# A minibinder for a Sphaerospermopsis plasmid stabilization protein

A tryptophan on a strand near the target's amino terminus was the landmark of this site. Beside it ran a helix bearing proline, leucine, arginine and lysine, while neighboring strands offered small hydrophobic side chains and several glutamates.

The target was a plasmid stabilization system protein from Sphaerospermopsis: MNIAWTPKSLRSFKRLIRKYPNLRPLIEQTLLQLAEDPFYPSLRTHKLKGELANVWSCSIDYNYRILFEFVENTEDQQEAILLLNLGTHDEVY

The starting design was a minibinder of 90 residues: MVKLRFYAKFSGEPPFNGVIIKGKNVKLISSTNNVSVSNGLIIFSLPPDEPVEVEIEVSEEELEEVVEYIREFFKEMSDDPEDEFEIEVE

Co-folded model of the target and the binder:
């Protein structure tokens, strides 16, 4: 699956790696796994409930999460993952 | 529909070299790189130090939103004064 960024998720990524440079390889590894299999067990992927329909969450580690949605490509029949935000539990919710 | 052309060249490397531009009624006309348009998404590679030029069609209804989205995205990507970004509406 392709990984696509929004301005917000890109801004969050840059902020996180500037503040915590050691997170970069963890985030990149998580994104690679998410692209290959979004339901791989270690990701702990789950759908959020409430007003954010179709928003999913996965774990980078204990403290950090990625919020995303699945978007469908109708022309080439590929799905993509649109990153909505990255950060700590309190930052993304 | 209105034609929109943008040009970008960045010295930095974004993660996975994948970039998205979101628009509801967007059609790809041409590009210098691998670009796909799907369900209102434009996904293209942006390799470091390599110029990318993309031409798309957008509805007049969405034009302002798409232009602002593209500008915001490239503003967030730009970290270097030598980075280049231009957008032209035809």
């Amino acid at each position: 699956m392709n990984i696509a960024w929004t301005p917000k998720s890109l801004r969050s990524f840059k902020r996180l790696i500037r503040k915590y440079p050691n997170l970069r390889p963890l985030i990149e590894q998580t994104l690679l796994q998410l692209a290959e299999d979004p339901f791989y067990p270690s990701l702990r992927t789950h759908k959020l409930k409430g007003e954010l329909a179709n928003v999913w969450s996965c774990s980078i580690d204990y403290n950090y999460r990625i919020l995303f949605e699945f978007v469908e490509n109708t022309e080439d029949q590929q799905e993509a993952i649109l990153l909505l935000n990255l950060g700590t539990h309190d930052e993304v919710y | 529909m209105v034609k929109l052309r943008f040009y970008a060249k960045f010295s930095g490397e974004p993660p996975f070299n994948g970039v998205i531009i979101k628009g509801k009624n967007v059609k790809l006309i041409s590009s210098t790189n691998n670009v796909s348009v799907s369900n209102g998404l434009i996904i293209f590679s942006l390799p470091p130090d390599e110029p990318v030029e993309v031409e798309i069609e957008v509805s007049e209804e969405e034009l302002e939103e798409v232009v602002e989205y593209i500008r915001e995205f490239f503003k967030e990507m730009s970290d270097d004064p030598e980075d280049e970004f231009e957008i032209e509406v035809e």

Every structure and binding outcome here was a prediction, with no measured affinity behind it. A script chose the substitutions, and each mutant was built on and compared with the best design so far, which we will call the baseline.

1. Asn39Ser changed a binder loop residue that only grazed the target's Glu72 and Thr74. Predicted binding stayed about the same, and the baseline stood. The serine brushed target Asn73, while binder Ser38 lost its hydrogen bond to the backbone of target Glu72, suggesting that this bond mattered little.

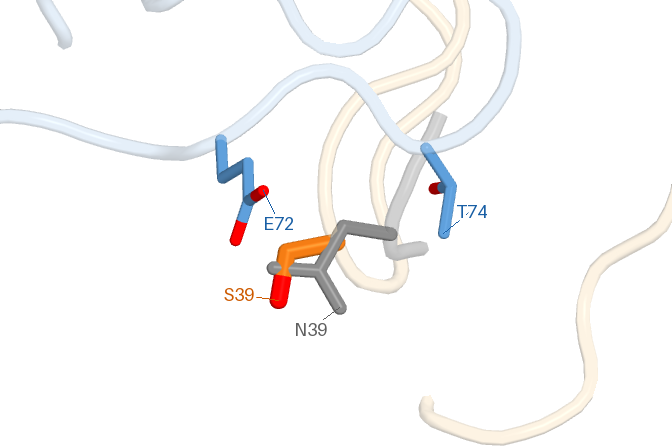
Asn39Ser is shown with the old side chain in gray, the new one in orange, and target Glu72 and Thr74 in blue. Only one of the repeated predictions is pictured each time, with dashes for its possible hydrogen bonds; a bond that most other predictions lack is treated as absent in the text.

2. Ser38Ile/Pro47Lys replaced a strand serine, which hydrogen-bonded to the backbone of target Glu72 and Asn73, and a loop proline with no lasting target contact. The calculation had no real preference, so neither was kept. Isoleucine lay against target residues 71 to 73, Gln78 and Glu79, perhaps trading hydrogen bonds for packing, while the lysine stayed clear.

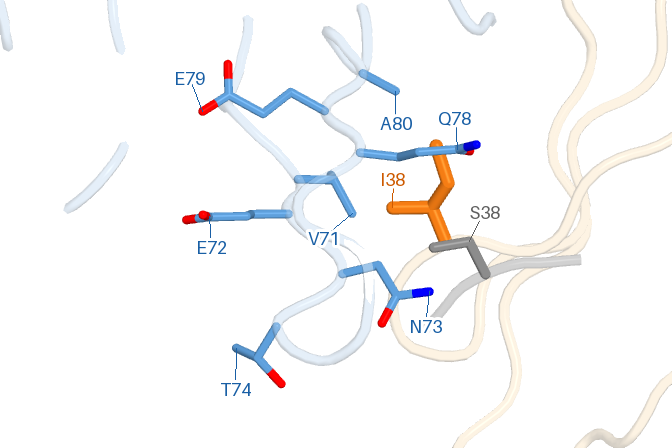
Ser38Ile is shown with target Val71, Glu72, Asn73, Gln78 and Glu79.

3. Val67Lys put a charge on the binder's first helix, where valine had not engaged the target. Predicted binding was essentially unchanged, and the baseline remained. The lysine found no partner either, although binder Pro15 and Phe16 picked up contacts with target Glu28 and Ile3, respectively.

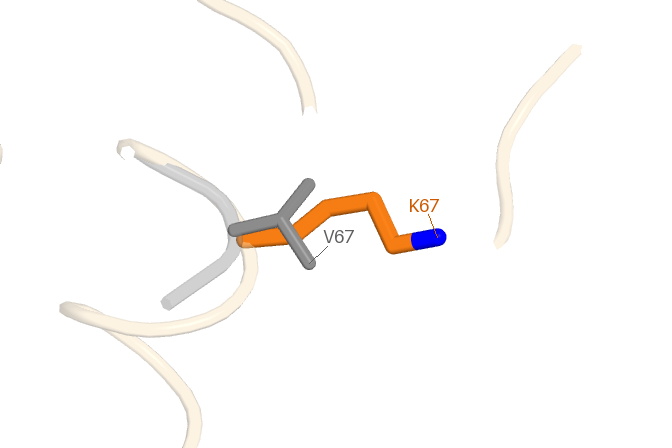
Val67Lys is shown with no target residue near enough to draw.

4. Ser36Phe/Glu72Met altered a strand serine without a regular target partner and a helix glutamate that touched target Pro7 and formed a salt bridge with Arg11. This mutant was predicted to bind about as well as the baseline and was set aside. Phenylalanine spread over target residues 71 to 73 and 78 to 80, while methionine kept the Pro7 contact without the salt bridge. A gain may have offset a loss.

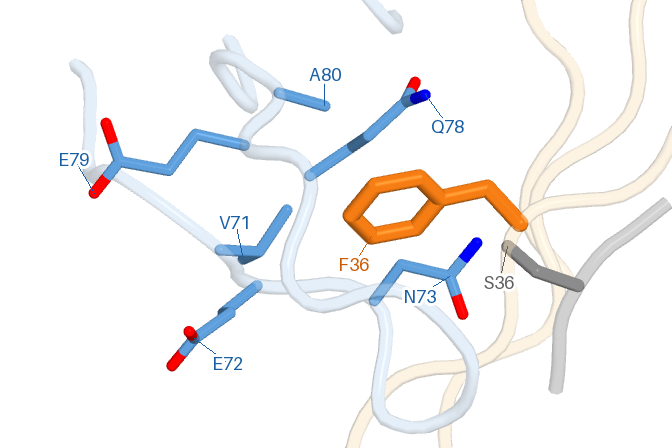
Ser36Phe is shown near target Val71, Asn73, Gln78 and Ala80, with the old binder laid onto the new pose.

5. Tyr69Gln exchanged a helix tyrosine that rested against target Pro7. The substitution was predicted to impair binding and was dropped. The complex could not be modelled reliably, but aromatic rings stack well on proline, and a flexible, polar glutamine was plausibly a poor replacement.

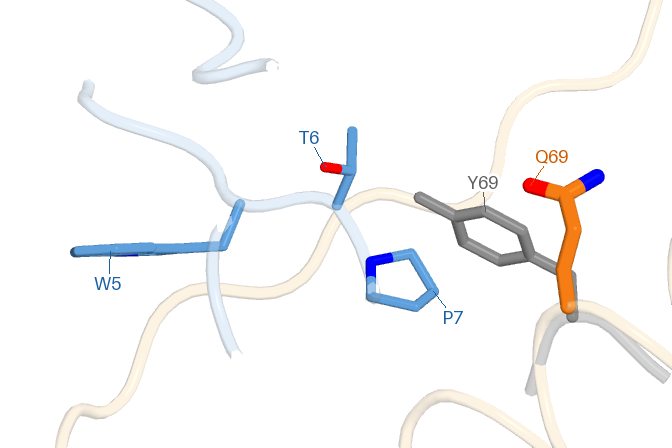
Tyr69Gln is shown with target Trp5, Thr6 and Pro7.

6. Lys22Asn/Phe73His changed a strand lysine, then without a stable target contact, and a helix phenylalanine that met target Trp5, Thr6, Pro7 and Leu10. The calculation disfavored the pair, leaving the baseline in place. The binder's placement was uncertain. Histidine may have been too polar for this patch, though its effect was not isolated.

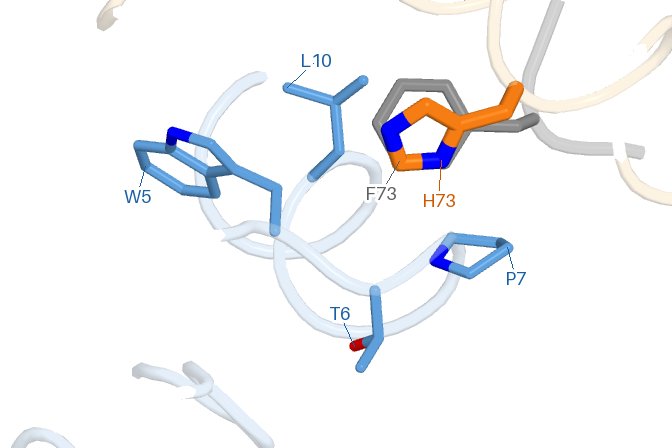
Phe73His is shown with target Trp5, Thr6, Pro7 and Leu10.

7. Met77Glu replaced a helix methionine that touched target Leu10 and had a backbone hydrogen bond to Lys14. Predicted binding was weaker, so methionine stayed. No dependable arrangement emerged, but placing a carboxylate against leucine could have cost more than the nearby lysine repaid.

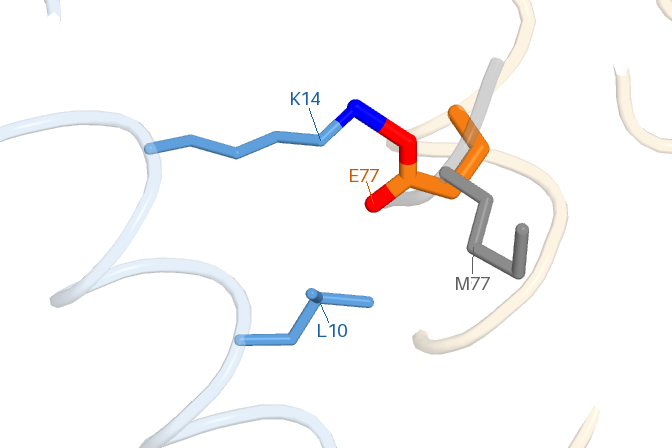
Met77Glu is shown with target Leu10 and Lys14.

8. Pro15Ser/Phe16Ile altered a binder loop, where proline met target Trp5 and phenylalanine lay against the target helix at Glu28, Leu31 and Leu32. Predicted binding was about level with the baseline, which was retained. With no trustworthy model of the new contacts, this was weak evidence that the loop tolerated change.

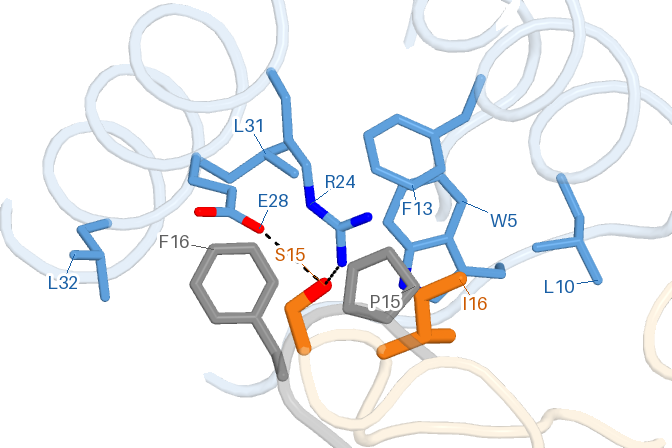
Pro15Ser/Phe16Ile is shown with target Trp5, Phe13, Glu28, Leu31 and Leu32.

9. Ile20Glu/Glu76Tyr changed a strand isoleucine that contacted target Ala4 and Leu82. It also replaced a helix glutamate that touched target Leu10, formed a salt bridge with Arg11 and had a backbone hydrogen bond to Lys14. The mutant was predicted to bind more weakly and was discarded. Its geometry was unresolved, and either a charge on the hydrophobic strand surface or the bulky tyrosine could have been responsible.

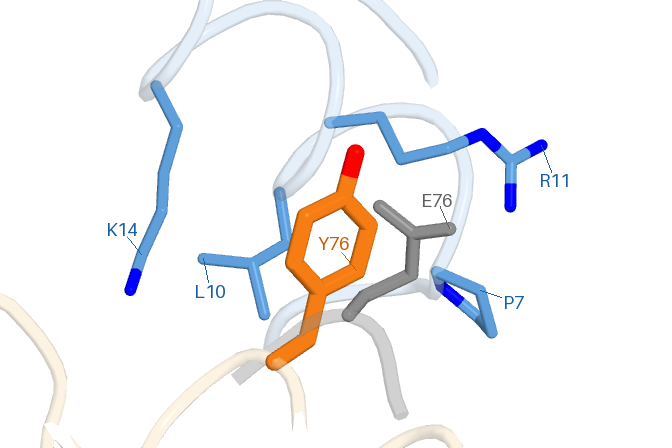
Glu76Tyr is shown with target Pro7, Leu10, Arg11 and Lys14.

10. Phe73Leu/Glu76Ala shrank two helix residues, the phenylalanine over target Trp5, Thr6, Pro7 and Leu10, and the glutamate beside Leu10, Arg11 and Lys14. Predicted binding was far stronger, and this mutant became the baseline. Leucine kept the phenylalanine's contacts except Leu10, while alanine kept Leu10 and the backbone bond to Lys14 but gave up Arg11. Elsewhere, binder Gly18 gained a backbone-to-backbone hydrogen bond with target Ile3, binder Ile20 reached target Val71, and binder Lys22 formed a salt bridge with target Glu69. Binder Ser38 lost its bond to target Glu72. Smaller side chains may have let the whole binder settle more closely, though neither substitution could be credited alone.

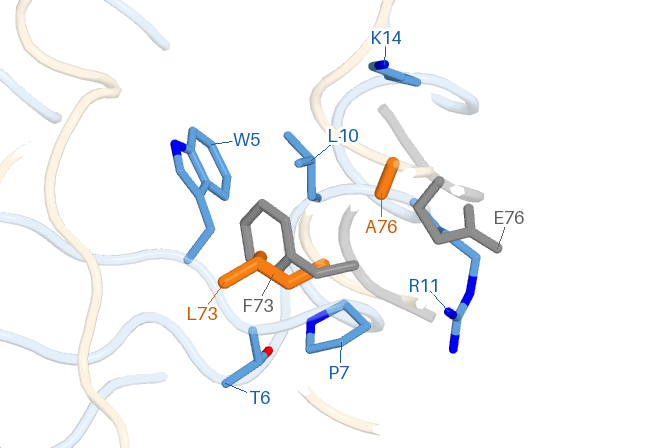
Phe73Leu/Glu76Ala is shown with target Trp5, Thr6, Pro7, Leu10, Arg11 and Lys14.

11. Ile20Met swapped the branched strand residue that now touched target Ala4, Val71 and Leu82. The calculation strongly disfavored it, and isoleucine stayed. Methionine reached the same residues, but binder Gly18 switched its backbone bond from target Ile3 to Trp5. Despite some added packing elsewhere, binder Lys22 lost target Glu69, and binder Ser36 lost a hydrogen bond to target Asn73. The longer side chain apparently shifted the strand pairing, so hydrophobicity alone seemed insufficient.

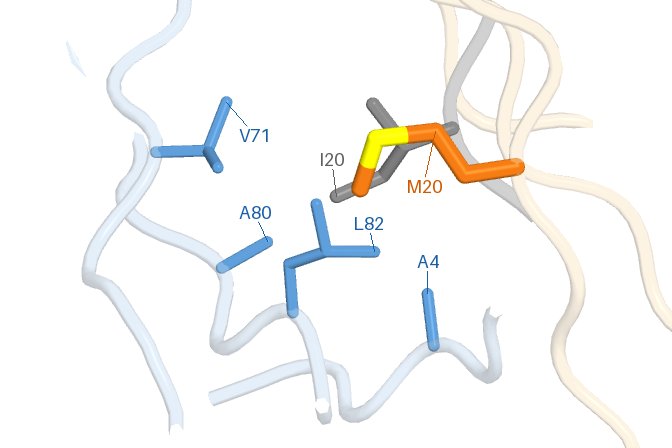
Ile20Met is shown with target Ala4, Val71, Ala80 and Leu82.

12. Gly18Tyr/Lys22Met changed the strand glycine paired with target Ile3 and the lysine bridged to target Glu69. The mutant was predicted to bind far more weakly and was not kept. It could not be placed with confidence. Methionine could not supply a salt bridge, and tyrosine may have crowded the paired backbones, but their shares were unknown.

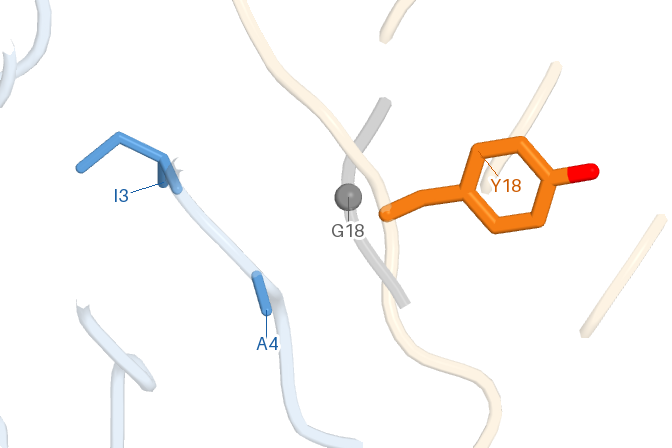
Gly18Tyr is shown with target Ile3 and Ala4.

13. Ile43Phe/Ala76Pro replaced a strand isoleucine against target Ala80 and the helix alanine beside target Leu10 and Lys14. Together they were predicted to impair binding severely, and the baseline held. There was no reliable structure to inspect, but proline could have distorted the helix, and phenylalanine could have overfilled its space.

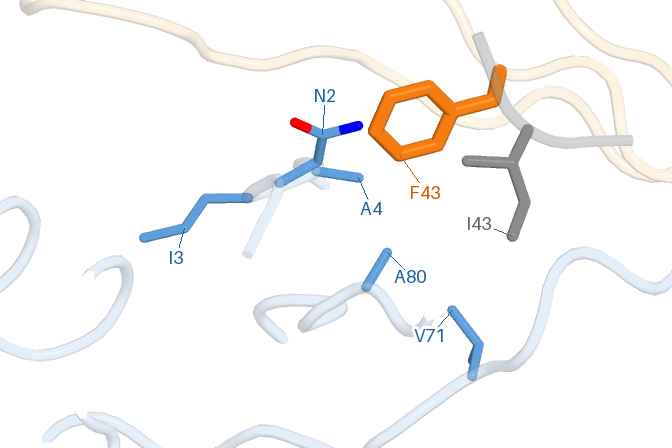
Ile43Phe is shown with target Asn2, Ile3, Ala4, Val71 and Ala80.

14. Ser38Ile returned on its own, at a strand serine that now touched target Glu75. Predicted binding was much weaker, and serine was retained. The model was too uncertain for contacts to explain why. The same substitution had been neutral alongside Pro47Lys in the starting design, so its effect seemed to depend on the surrounding sequence.

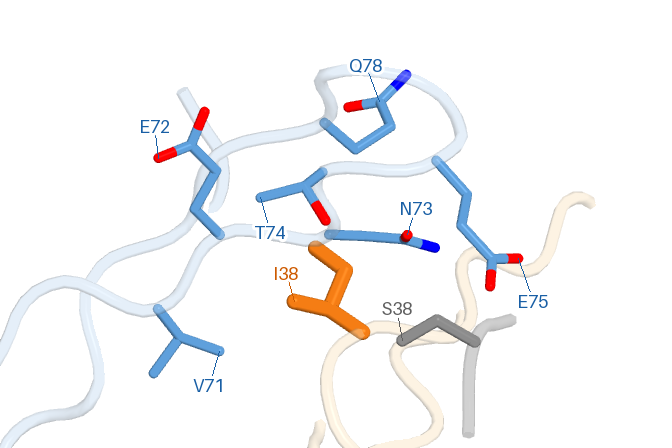
Ser38Ile is shown near target residues 71 to 75 and Gln78, with the mutant laid onto the earlier design's pose.

15. Ser38Tyr put an aromatic ring in place of that same serine beside target Glu75. This mutant was heavily disfavored by the calculation and was dropped. Tyrosine covered target residues 71 to 73 and 78 to 80, and binder Gly18 gained a backbone bond to target Trp5. However, binder Ile20, Lys22 and Ser36 lost their respective links to target Val71, Glu69 and Asn73. Bulk here probably pushed this baseline out of position, despite generous local packing.

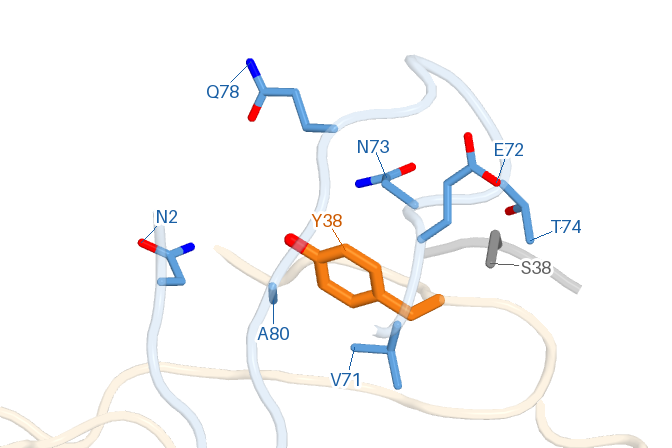
Ser38Tyr is shown near target Val71, Glu72, Asn73, Gln78 and Ala80, with the old binder laid onto the new pose.

16. Asn39Arg/Ala76Glu changed a loop asparagine that skimmed target Glu75 and restored the original glutamate beside target Leu10 and Lys14. The pair was predicted to weaken binding greatly, so neither was carried forward. No convincing complex emerged. Glutamate may have suited the nonpolar surface around Leu10 poorly, though the arginine could also have contributed.

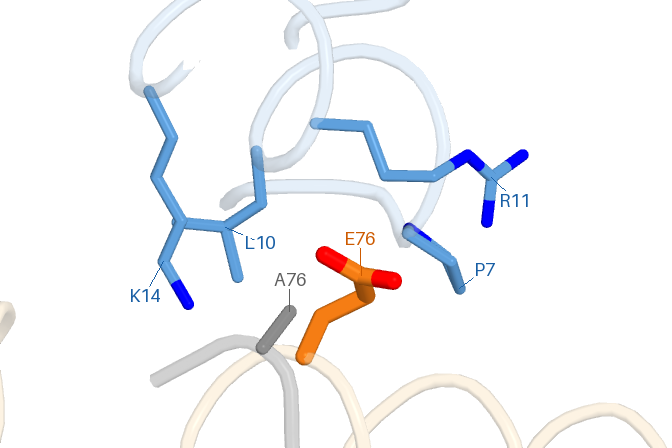
Ala76Glu is shown with target Pro7, Leu10, Arg11 and Lys14.

17. Ala76Leu enlarged the helix alanine that touched target Leu10 and had a backbone hydrogen bond to Lys14. The mutant was predicted to bind more tightly and became the baseline. Leucine kept both interactions and added target Pro7 and Arg11. Binder Pro14 gained target Phe13, while binder Leu73 and Met77 lost target Thr6 and Leu10, respectively. Leucine likely filled the space along the target helix without bringing a charge into it.

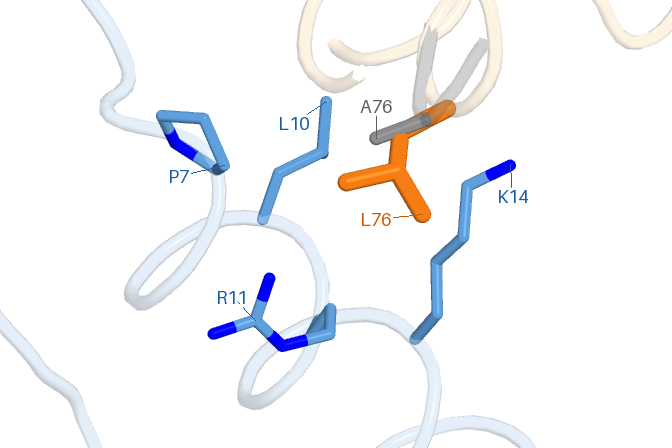
Ala76Leu is shown with target Pro7, Leu10, Arg11 and Lys14.

The best design therefore carried Phe73Leu/Glu76Leu relative to the start, and its predicted binding was far stronger than the starting design's.

Its sequence was: MVKLRFYAKFSGEPPFNGVIIKGKNVKLISSTNNVSVSNGLIIFSLPPDEPVEVEIEVSEEELEEVVEYIRELFKLMSDDPEDEFEIEVE

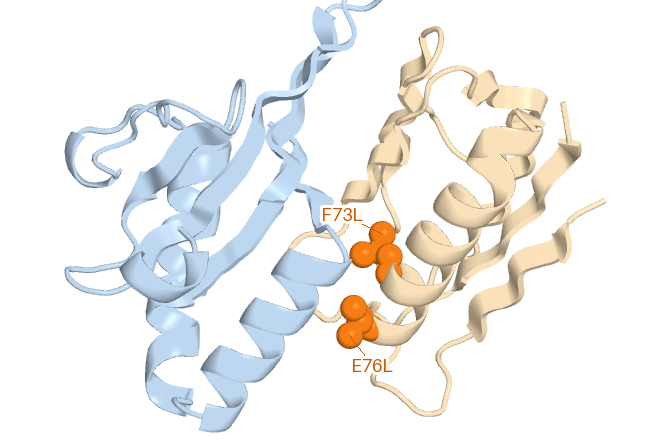
The final complex is shown with the target in pale blue, the binder in pale orange, and side chains that differ from the start as orange spheres.

So what did this target want from a binder? Along the binder's helix, the predictions favored a largely hydrophobic face: an aromatic Tyr69 against target Pro7, Leu73 against target Trp5 and Pro7, and Leu76 against target Pro7, Leu10 and Arg11. Acidic residues sat at the edges, where binder Glu72 and Asp79 paired with target Arg11 and Lys14.

On the strands, the favored design had binder Gly18 paired with the backbone of target Ile3, a branched Ile20 over target Ala4, Val71 and Leu82, a positive Lys22 facing target Glu69, and small serines at binder positions 36 and 38. The loop holding binder Pro14, Pro15 and Phe16 covered target Trp5 and the nearby helices, although its side-chain requirements remained unsettled.

The predictions argued against glutamine at binder position 69, glutamate at 77, methionine at 20 and, once the helix had changed, bulk at 38. Paired substitutions cast less certain doubt on histidine at 73, on tyrosine, proline or glutamate at 76, and on large rings at 18 and 43. Overall, the calculation favored added packing when it left the strand pairing and its neighboring contacts intact.